Q: The target is a DUF937 domain-containing protein from Prolixibacteraceae, possibly just one domain of it.

Target sequence: MIDEFLNTIKGELGEKLLSQLNVPSDKLEGLTSTAATTVKEGIAEKLQSGKINDILGLLGQGGASSAFAGSLTNNMIGNFVSKLGLSKEMSGSIATVAVPFIIGKLKDFADRKGKNNAEGLTDLLGDVVKGSLKDKLLGGLGKKLGF

Starting minibinder: DDLEIVFKILSSKSFKSRVKKALKLRKKQKSGTITKGEEKELKKTQQELKAILFIIYNFFIQSEDDFEKVIKFLQ

Folding the sequences together gives this model.
């Protein structure tokens, strides 16, 4: 699940920020936590607005070059400024390192699940009508609510 | 928290609209009145719903207990 993954990511991102940008070690938790939260919130917003293909583009070949990755960078800069009080210049330097790093780790995470592109992720859906996900997620809903 | 975000997604107009579309088209498929274009639309909508649920499970669910709460919400 992603929380264990996000905790691992934060440690590795912290090491990268320390080594590449000389970020003081006492600032790393705030920066890495804000960076991880920014990405989760971006994915959540895309799901709420129905833009699943933007997320699939992020996890597929588009990756860090996608428009969604660009919006994550801008949002992360804003969060560093507003939540941590960083300058725009410092926030930009950190976000430019952090966003590609986090996206790369998300793609690696999707690869470990055997699905590393948009088509691969949608292939899991080919089995939902036939498999346990439908029976657990959709089949029980009607019975619980008395449909 | 993450569960609150999940419930916002599942309650969103876009998610509900996809569920409604899938249910309507499944009814046509079962009754044999579905067109070729509608069957393509059903498959696309089902794939999108599965991707959404997969991302929710892997990116926002922290425990099996939280997953069971999501299943209850959808039931």
């Amino acid at each position: 699940m992603i929380d264990e993954f996000l905790n691992t990511i934060k440690g590795e991102l912290g090491e990268k920020l320390l080594s590449q940008l000389n970020v003081p070690s006492d600032k790393l938790e705030g920066l890495t936590s804000t960076a991880a939260t920014t990405v989760k919130e971006g994915i959540a917003e895309k799901l709420q607005s129905g833009k699943i293909n933007d997320i699939l583009g992020l996890l597929g070949q588009g990756g860090a070059s996608s428009a969604f990755a660009g919006s994550l960078t801008n949002n992360m800069i804003g969060n560093f400024v507003s939540k941590l009080g960083l300058s725009k210049e410092m926030s930009g330097s950190i976000a430019t390192v952090a966003v590609p790093f986090i996206i790369g780790k998300l793609k690696d995470f999707a690869d470990r699940k055997g699905k590393n592109n948009a088509e691969g992720l949608t292939d899991l859906l080919g089995d939902v009508v036939k498999g346990s996900l439908k029976d657990k997620l959709l089949g029980g809903l009607g019975k619980k609510l008395g449909f | 928290d993450d569960l609150e975000i999940v419930f916002k997604i599942l309650s969103s107009k876009s998610f509900k609209s996809r569920v409604k579309k899938a249910l309507k088209l499944r009814k046509k498929q079962k009754s044999g009145t579905i067109t070729k274009g509608e069957e393509k639309e059903l498959k696309k909508t089902q794939q999108e719903l599965k991707a959404i649920l997969f991302i929710i499970y892997n990116f926002f669910i922290q425990s099996e207990d939280d997953f069971e709460k999501v299943i209850k919400f959808l039931q």

A: Every structure and binding effect here is a computed prediction, not a measurement.

Q: The first design mutates the binder's Glu48 to Tyr, Ser63 to Trp, Ile71 to Val and Gln75 to His. How does it fare?

A: It is strongly disfavored by the calculation, so the starting binder remains the current lead. There, Glu48 in helix 3 rests against target Ile52, and Ile71 in helix 4 against target Lys136, while the loop residues Ser63 and Gln75 make little or no contact. The mutant has no reliable predicted pose, so no single mutation can be blamed.

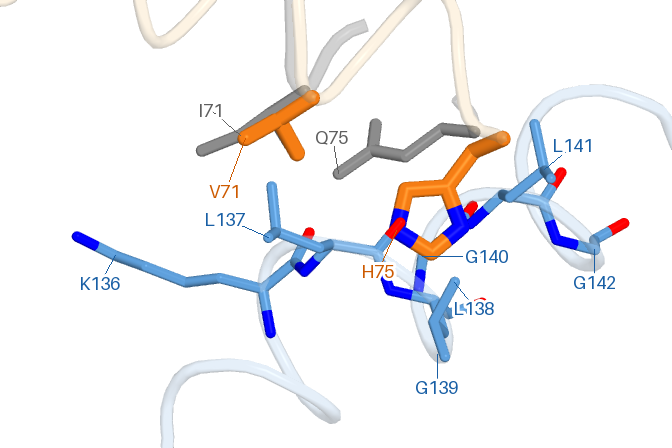
Gln75 to His and Ile71 to Val, overlaid on the earlier pose near target Lys136 and Leu141, with old side chains gray, new ones orange and target residues blue. Only one of the repeated predictions is pictured each time, with dashes for its possible hydrogen bonds; some don't hold up in repeat predictions, and the text doesn't count them.

Q: What about Asp2 to Glu in binder helix 1, with Leu49 to Trp in helix 3?

A: These are expected to reduce affinity sharply. Asp2 forms a salt bridge with target Lys40, though it also lies near the like-charged target Asp3, and Leu49 has no stable contact. Glutamate keeps the charge, so the bulky tryptophan is a natural suspect, but the complex is too uncertain to tell.

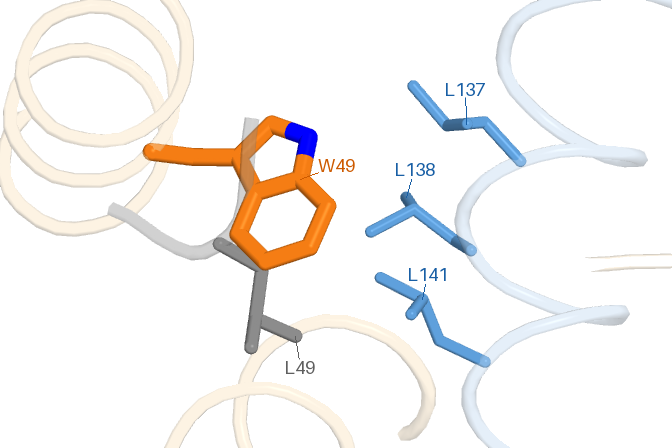
Leu49 to Trp, with target Leu137, Leu138 and Leu141.

Q: And Ile9 to Met in helix 1, with Gln47 to Met in helix 3?

A: The pair is expected to hurt. Ile9 lies against target Leu47 and Gln48, whereas Met9 meets Leu47, Gly50 and Ile52. Position 47 loses its faint contact with target Thr122. The binder shifts, and its Ser14 and Arg18 lose hydrogen bonds to the target backbone at Gln48 and Gly50, which may outweigh the new contacts.

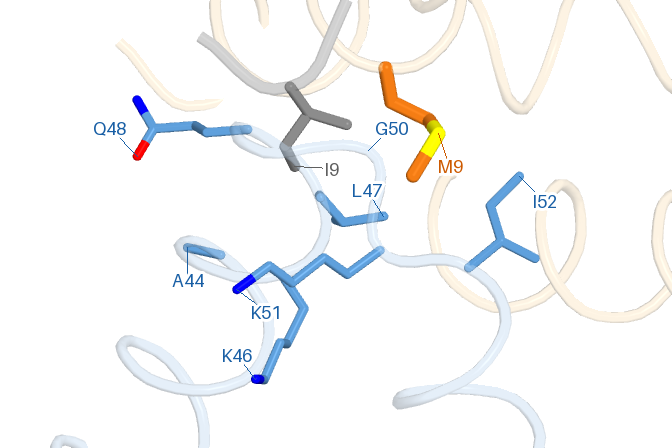
Ile9 to Met, with target Leu47, Gln48, Gly50 and Ile52.

Q: Suppose Ile9 goes to Leu, and Ser63 to Gln?

A: The calculation disfavors this heavily and finds no convincing pose. Leucine branches differently from isoleucine and may fit target Leu47 and Gln48 less well, while Ser63 has no steady contact to lose. The contacts do not explain so large an effect.

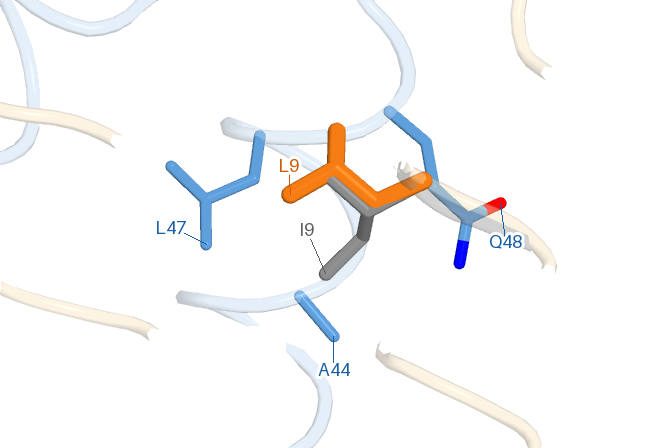
Ile9 to Leu, overlaid on the earlier pose beside target Ala44, Leu47 and Gln48.

Q: Next come Asp2 to Ala, Leu53 to Arg, Phe54 to Leu and Ile61 to Gly. What happens?

A: They are expected to hurt badly, and the binder can no longer be placed reliably. Alanine cannot form the salt bridge to target Lys40. In helix 3, Arg53 brings a charge near target Leu137, and Leu54 removes the ring lying against target Leu121 and Leu124. Gly61 drops a loop side chain that grazes target Met1 and Ile2. Any of these could contribute.

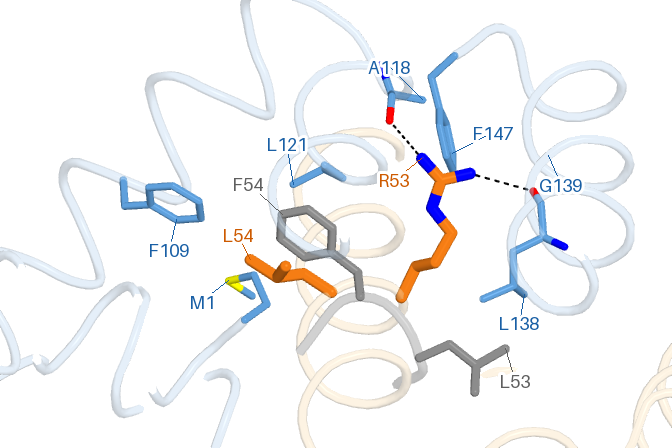
Phe54 to Leu and Leu53 to Arg, with target Phe109, Leu121 and Leu138.

Q: How about Asn58 to Leu in helix 3, with Ile61 to Val just beyond it?

A: This design is expected to enhance affinity and becomes the current lead. Asn58 touches target Phe109 and makes a backbone hydrogen bond with target Ile2. Leu58 gives up that bond but nestles against both Phe5 and Phe109 of the target. Val61 settles against target Ile2, and binder Phe59 gains target Leu6. A nonpolar side chain plausibly suits these aromatic neighbors better than an amide, though the mutations share the credit.

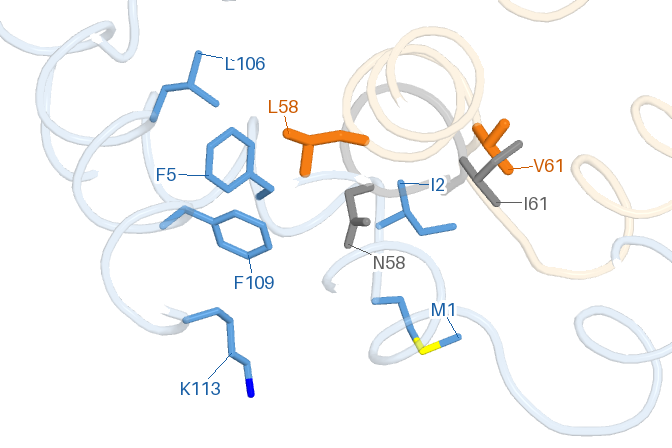
Asn58 to Leu and Ile61 to Val, with target Ile2, Phe5 and Phe109.

Q: Building on that, what of Lys8 to Ala in helix 1 and Ala51 to Val in helix 3?

A: A large drop in affinity is expected. Lys8 only brushes target Gln48, a contact alanine loses. Position 51 trades target Ile52 for Leu56, and binder Ser14 and Arg18 both lose their hydrogen bonds to target Gly50. The branched valine may nudge the helix out of place.

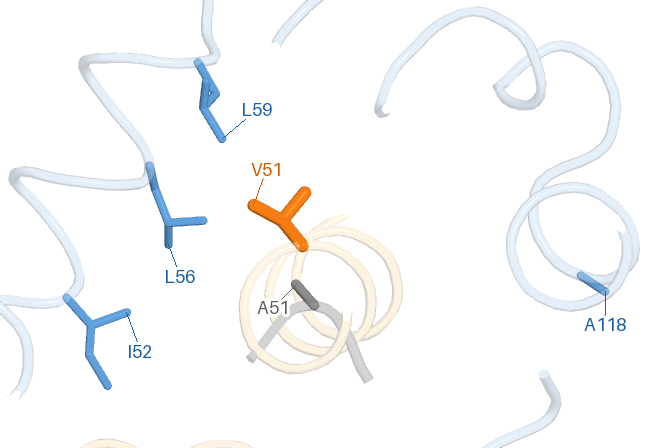
Ala51 to Val, with target Ile52 and Leu56.

Q: What if Ala51 goes to Gly, along with Gln46 to Arg in the same helix?

A: That is strongly disfavored by the calculation, with no dependable pose. In the current lead, Gln46 hydrogen-bonds to the backbone of target Leu145 and Gly146 and touches Phe147. Arginine may not reproduce that fit, while glycine removes the methyl group facing target Ile52 and tends to destabilize helices.

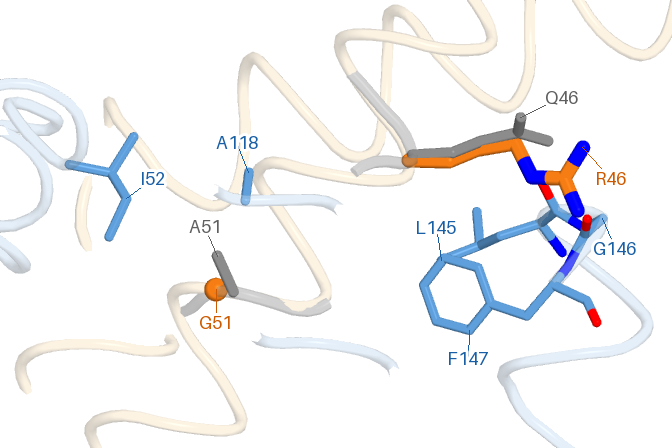
Gln46 to Arg and Ala51 to Gly, overlaid on the earlier pose with target Ile52, Leu145, Gly146 and Phe147.

Q: What comes of Ile5 to Thr, Ser14 to Pro, Glu48 to His and Lys50 to Ala?

A: Together they are expected to help, and this is now the current lead. In helix 2, Pro14 replaces serine's hydrogen bonds to the target backbone at Gln48 and Gly50 with a snug fit against Ser49 and Gly50. The other positions keep their target neighbors: Thr5 skims Ala44 and Gln48, His48 meets Ile52, and Ala50 meets Thr122 and Phe147. Shedding charges beside nonpolar residues may help, as may proline's rigidity, but no mutation is isolated.

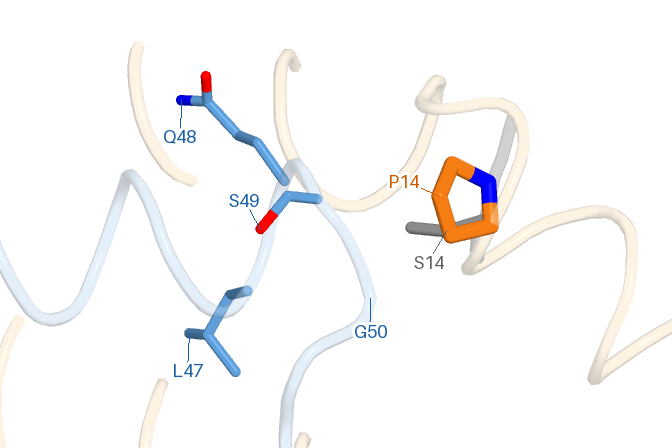
Ser14 to Pro, with target Gln48, Ser49 and Gly50.

Q: Then Lys8 to Asp, Arg18 to Ala, Gln47 to Lys and Ala50 to Thr?

A: Affinity is expected to fall. Asp8 retreats from target Gln48, Ala18 in helix 2 loses the hydrogen bond to target Gly50, and Thr50 keeps target Thr122 but loses Phe147. Lys47 moves from target Ala118 and Glu119 toward Asn116 and Asn117, bonding to the Asn116 backbone, but this apparently does not compensate.

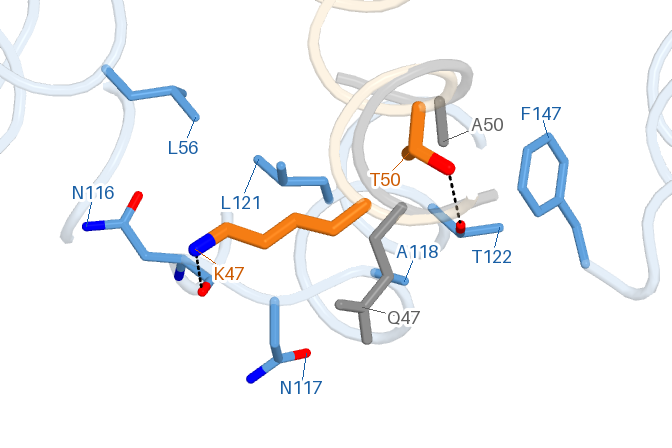
Gln47 to Lys and Ala50 to Thr, with target Asn116, Ala118, Thr122 and Phe147.

Q: How do Ala51 to Leu and Leu58 to Lys do?

A: The calculation disfavors them. Leu51 swaps target Ile52 for Leu56 and keeps target Leu121, which binder Phe54 loses. Lys58 stays against target Phe5 and Phe109 and exchanges Ile2 for Val128. A charge in such oily surroundings is probably costly, and position 51 may again be crowded.

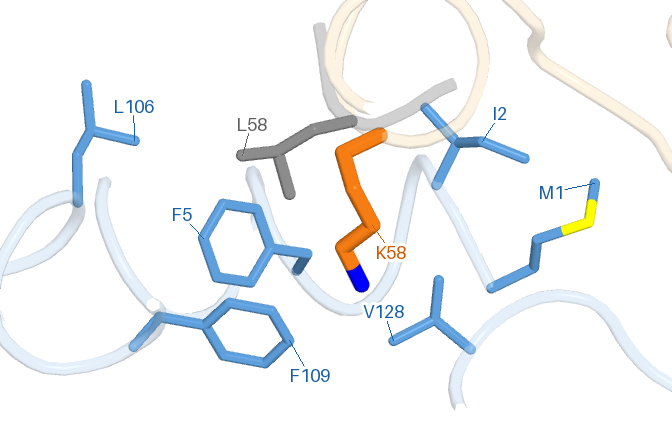
Leu58 to Lys, with target Ile2, Phe5, Phe109 and Val128.

Q: And the binder's Lys40 to Arg and Ile55 to Leu, both in helix 3?

A: They are expected to leave affinity about the same, so the current lead stays. Neither side chain at binder position 40 makes steady contact. Leu55 keeps the contact with the target's own Ile55 and adds target Leu47, so this nonpolar patch seems to accept either shape.

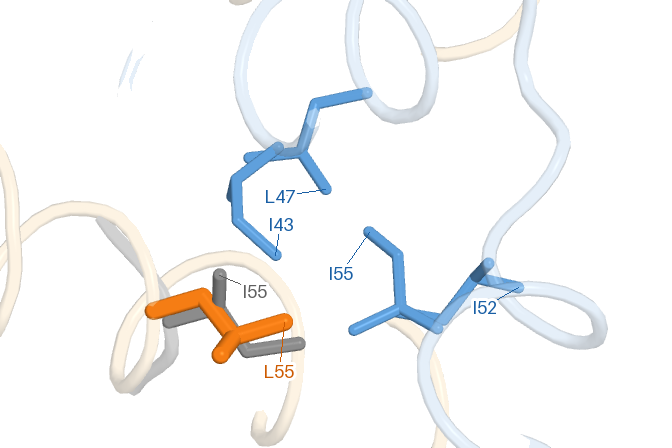
Binder Ile55 to Leu, with target Ile43, Leu47, Ile52 and Ile55.

Q: What about the binder's Lys8 to Val, Arg26 to Phe, Ile52 to Lys and Leu58 to Phe?

A: This set is expected to hurt severely, and no trustworthy pose emerges. In the current lead, Lys8 touches target Gln48, Arg26 in helix 2 bonds to the backbone of target Lys143, and Leu58 sits by target Phe5 and Phe109. Binder Ile52 lies against target Leu47 and Ile52, so a lysine there is a likely culprit, though unproven.

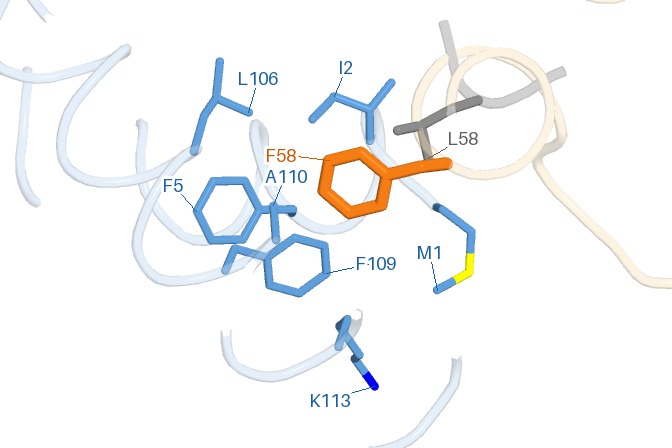
Leu58 to Phe, with target Ile2, Phe5, Leu106 and Phe109.

Q: Now Lys8 to Ala, with Leu23 to Gln in helix 2?

A: The calculation is essentially indifferent, and neither is kept. Ala8 loosens the contact with target Gln48. Gln23 exchanges leucine's packing against target Lys144 and Leu145 for a hydrogen bond to the Lys144 backbone. Since Ala8 is tolerated here, Val51 looks the likelier cause of the earlier loss with that pair.

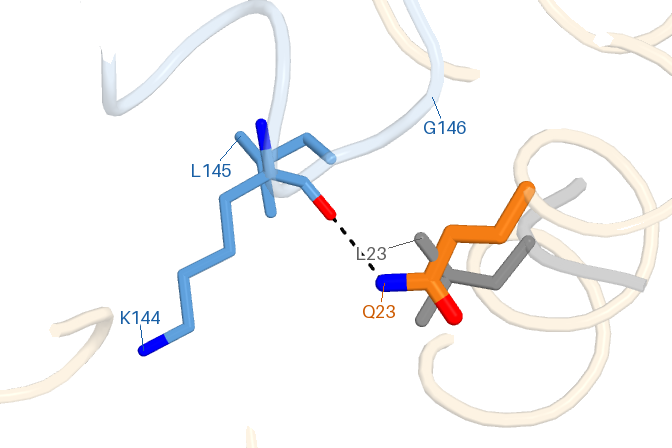
Leu23 to Gln, with target Lys144, Leu145 and Gly146.

Q: What happens with binder Ile55 to Tyr and Leu58 to Phe?

A: Little change in affinity is expected, and the current lead stands. Tyr55 adds target Leu47 and Leu59, while Phe58 adds target Met1 and Leu106 and a backbone bond to Ile2. However, binder Phe54 loses target Phe109, and binder Tyr57 loses target Ile2. The rings seem to fit at their neighbors' expense, so a wider reach need not mean a better design.

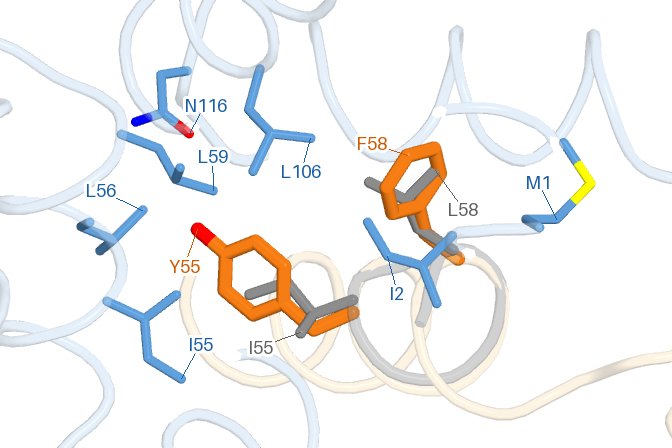
Leu58 to Phe and binder Ile55 to Tyr, with target Ile2, Ile55, Leu59 and Leu106.

Q: And binder Ile55 to Val, with Ala22 to Gly in helix 2?

A: These are expected neither to help nor to hurt, and are not carried forward. Gly22, like alanine, only grazes target Leu145. Val55 makes just light contact with target Ile43, Leu47, Ile52 and Ile55, so binder position 55 appears forgiving about size.

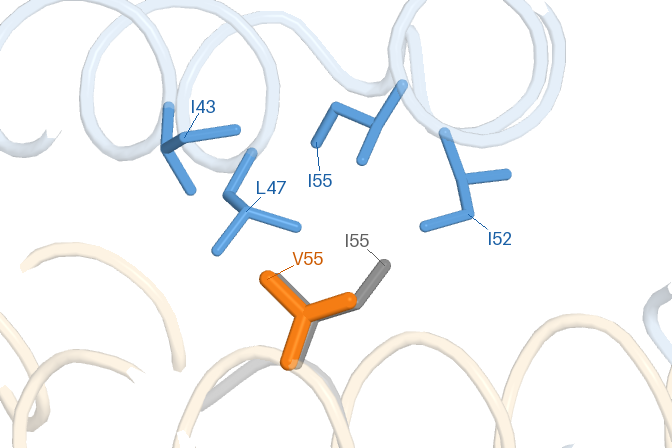
Binder Ile55 to Val, with target Ile43, Leu47, Ile52 and Ile55.

Q: What about Leu23 to Gln, paired with Tyr57 to Met in helix 3?

A: The calculation favors this design, making it the current lead. Gln23 again bonds to the backbone of target Lys144. Tyr57 touches target Ile2, Val128 and Val129 and bonds to the Val128 backbone, whereas Met57 lies against Leu125 and Val129. Gln23 brings no gain when paired with Ala8, which points toward methionine without isolating it. Its flexible, nonpolar chain may suit this aliphatic surface better.

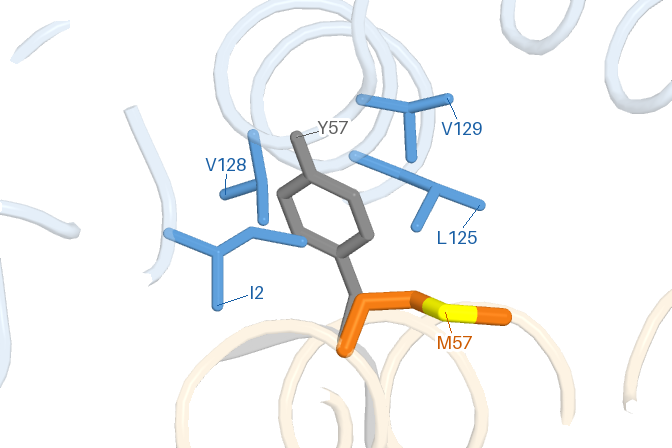
Tyr57 to Met, with target Ile2, Leu125, Val128 and Val129.

Q: How do Asp2 to Trp and Arg18 to Thr compare with that?

A: They are expected to reduce affinity greatly. Position 2 loses its salt bridge to target Lys40 and ends up skimming target Leu145, and Thr18 lacks the hydrogen bond to target Gly50. The binder shifts, pulling its Pro14 off target Ser49 and Gly50. The lost polar contacts may be what holds it in register.

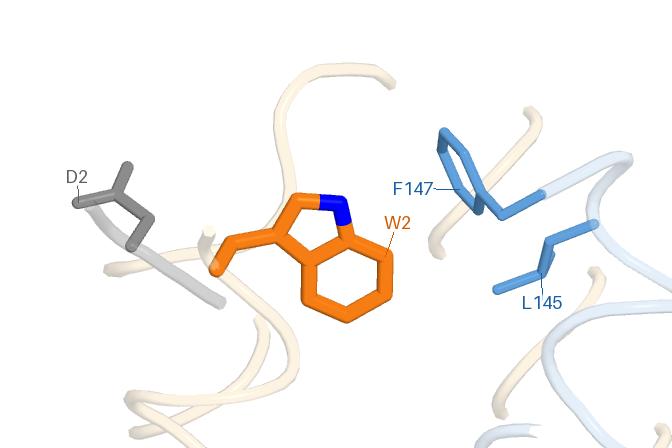
Asp2 to Trp near target Leu145 and Phe147, with the old binder overlaid on the new pose.

Q: And His48 to Asp, with Phe67 to Leu in helix 4?

A: Together they are strongly disfavored by the calculation. Asp48 still touches target Ile52 but loses histidine's hydrogen bond to target Asn53, and it puts a charge back beside a nonpolar residue. Phe67 spans target Val129, Leu133 and Leu137, while the smaller leucine reaches only Val129. Both changes plausibly cost something.

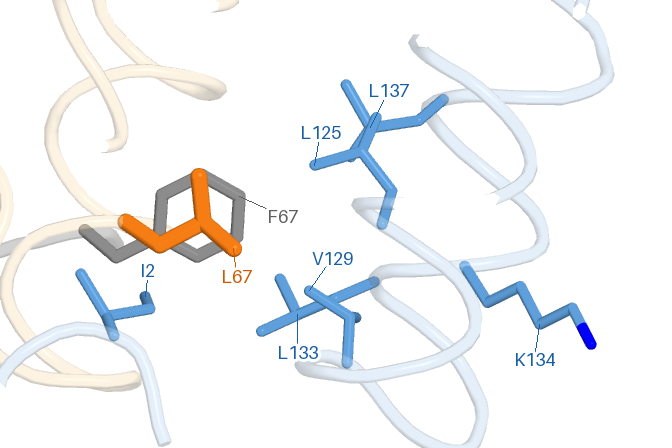
Phe67 to Leu, with target Val129, Leu133 and Leu137.

Q: Which design comes out best overall?

A: The current lead, which the calculation favors far above the start, with a confidently predicted interface. It carries Ile5 to Thr, Ser14 to Pro, Leu23 to Gln, Glu48 to His, Lys50 to Ala, Tyr57 to Met, Asn58 to Leu and Ile61 to Val.

Final sequence: DDLETVFKILSSKPFKSRVKKAQKLRKKQKSGTITKGEEKELKKTQQHLAAILFIIMLFFVQSEDDFEKVIKFLQ

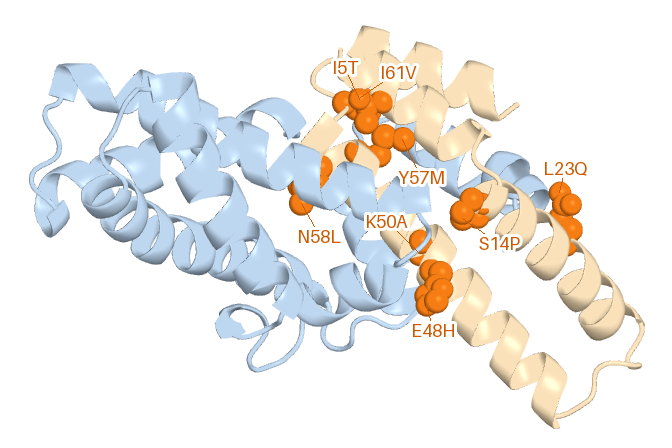
The whole final complex, with the target pale blue, the binder pale orange and side chains that differ from the start as orange spheres.

Q: So what does this target want from a binder?

A: The predictions favor a largely nonpolar helix 3. Binder Ile52 covers target Leu47 and Ile52, Phe54 and Leu58 meet target Phe109, Met57 lies along target Leu125 and Val129, and Phe59 and Phe60 cover target Ile43. Alanine suits binder positions 50 and 51, while 55 tolerates valine through tyrosine. In helix 4, binder Phe67, Ile71 and Leu74 extend the nonpolar surface over target Leu133, Leu137 and Leu141.

Around that core, they favor keeping binder Ile9 against target Leu47, Pro14 against the target's Gly50 loop, and polar anchors: Asp2 to target Lys40, Arg18 to Gly50, His48 to Asn53, and Gln23, Arg26 and Gln46 to the target's C-terminal backbone.

Most of these mutations are assessed only in combination, but the predictions argue against charges at binder positions 48, 52, 53 and 58, replacing Ala51, shrinking Phe54 or Phe67, and removing the Asp2 and Arg18 anchors.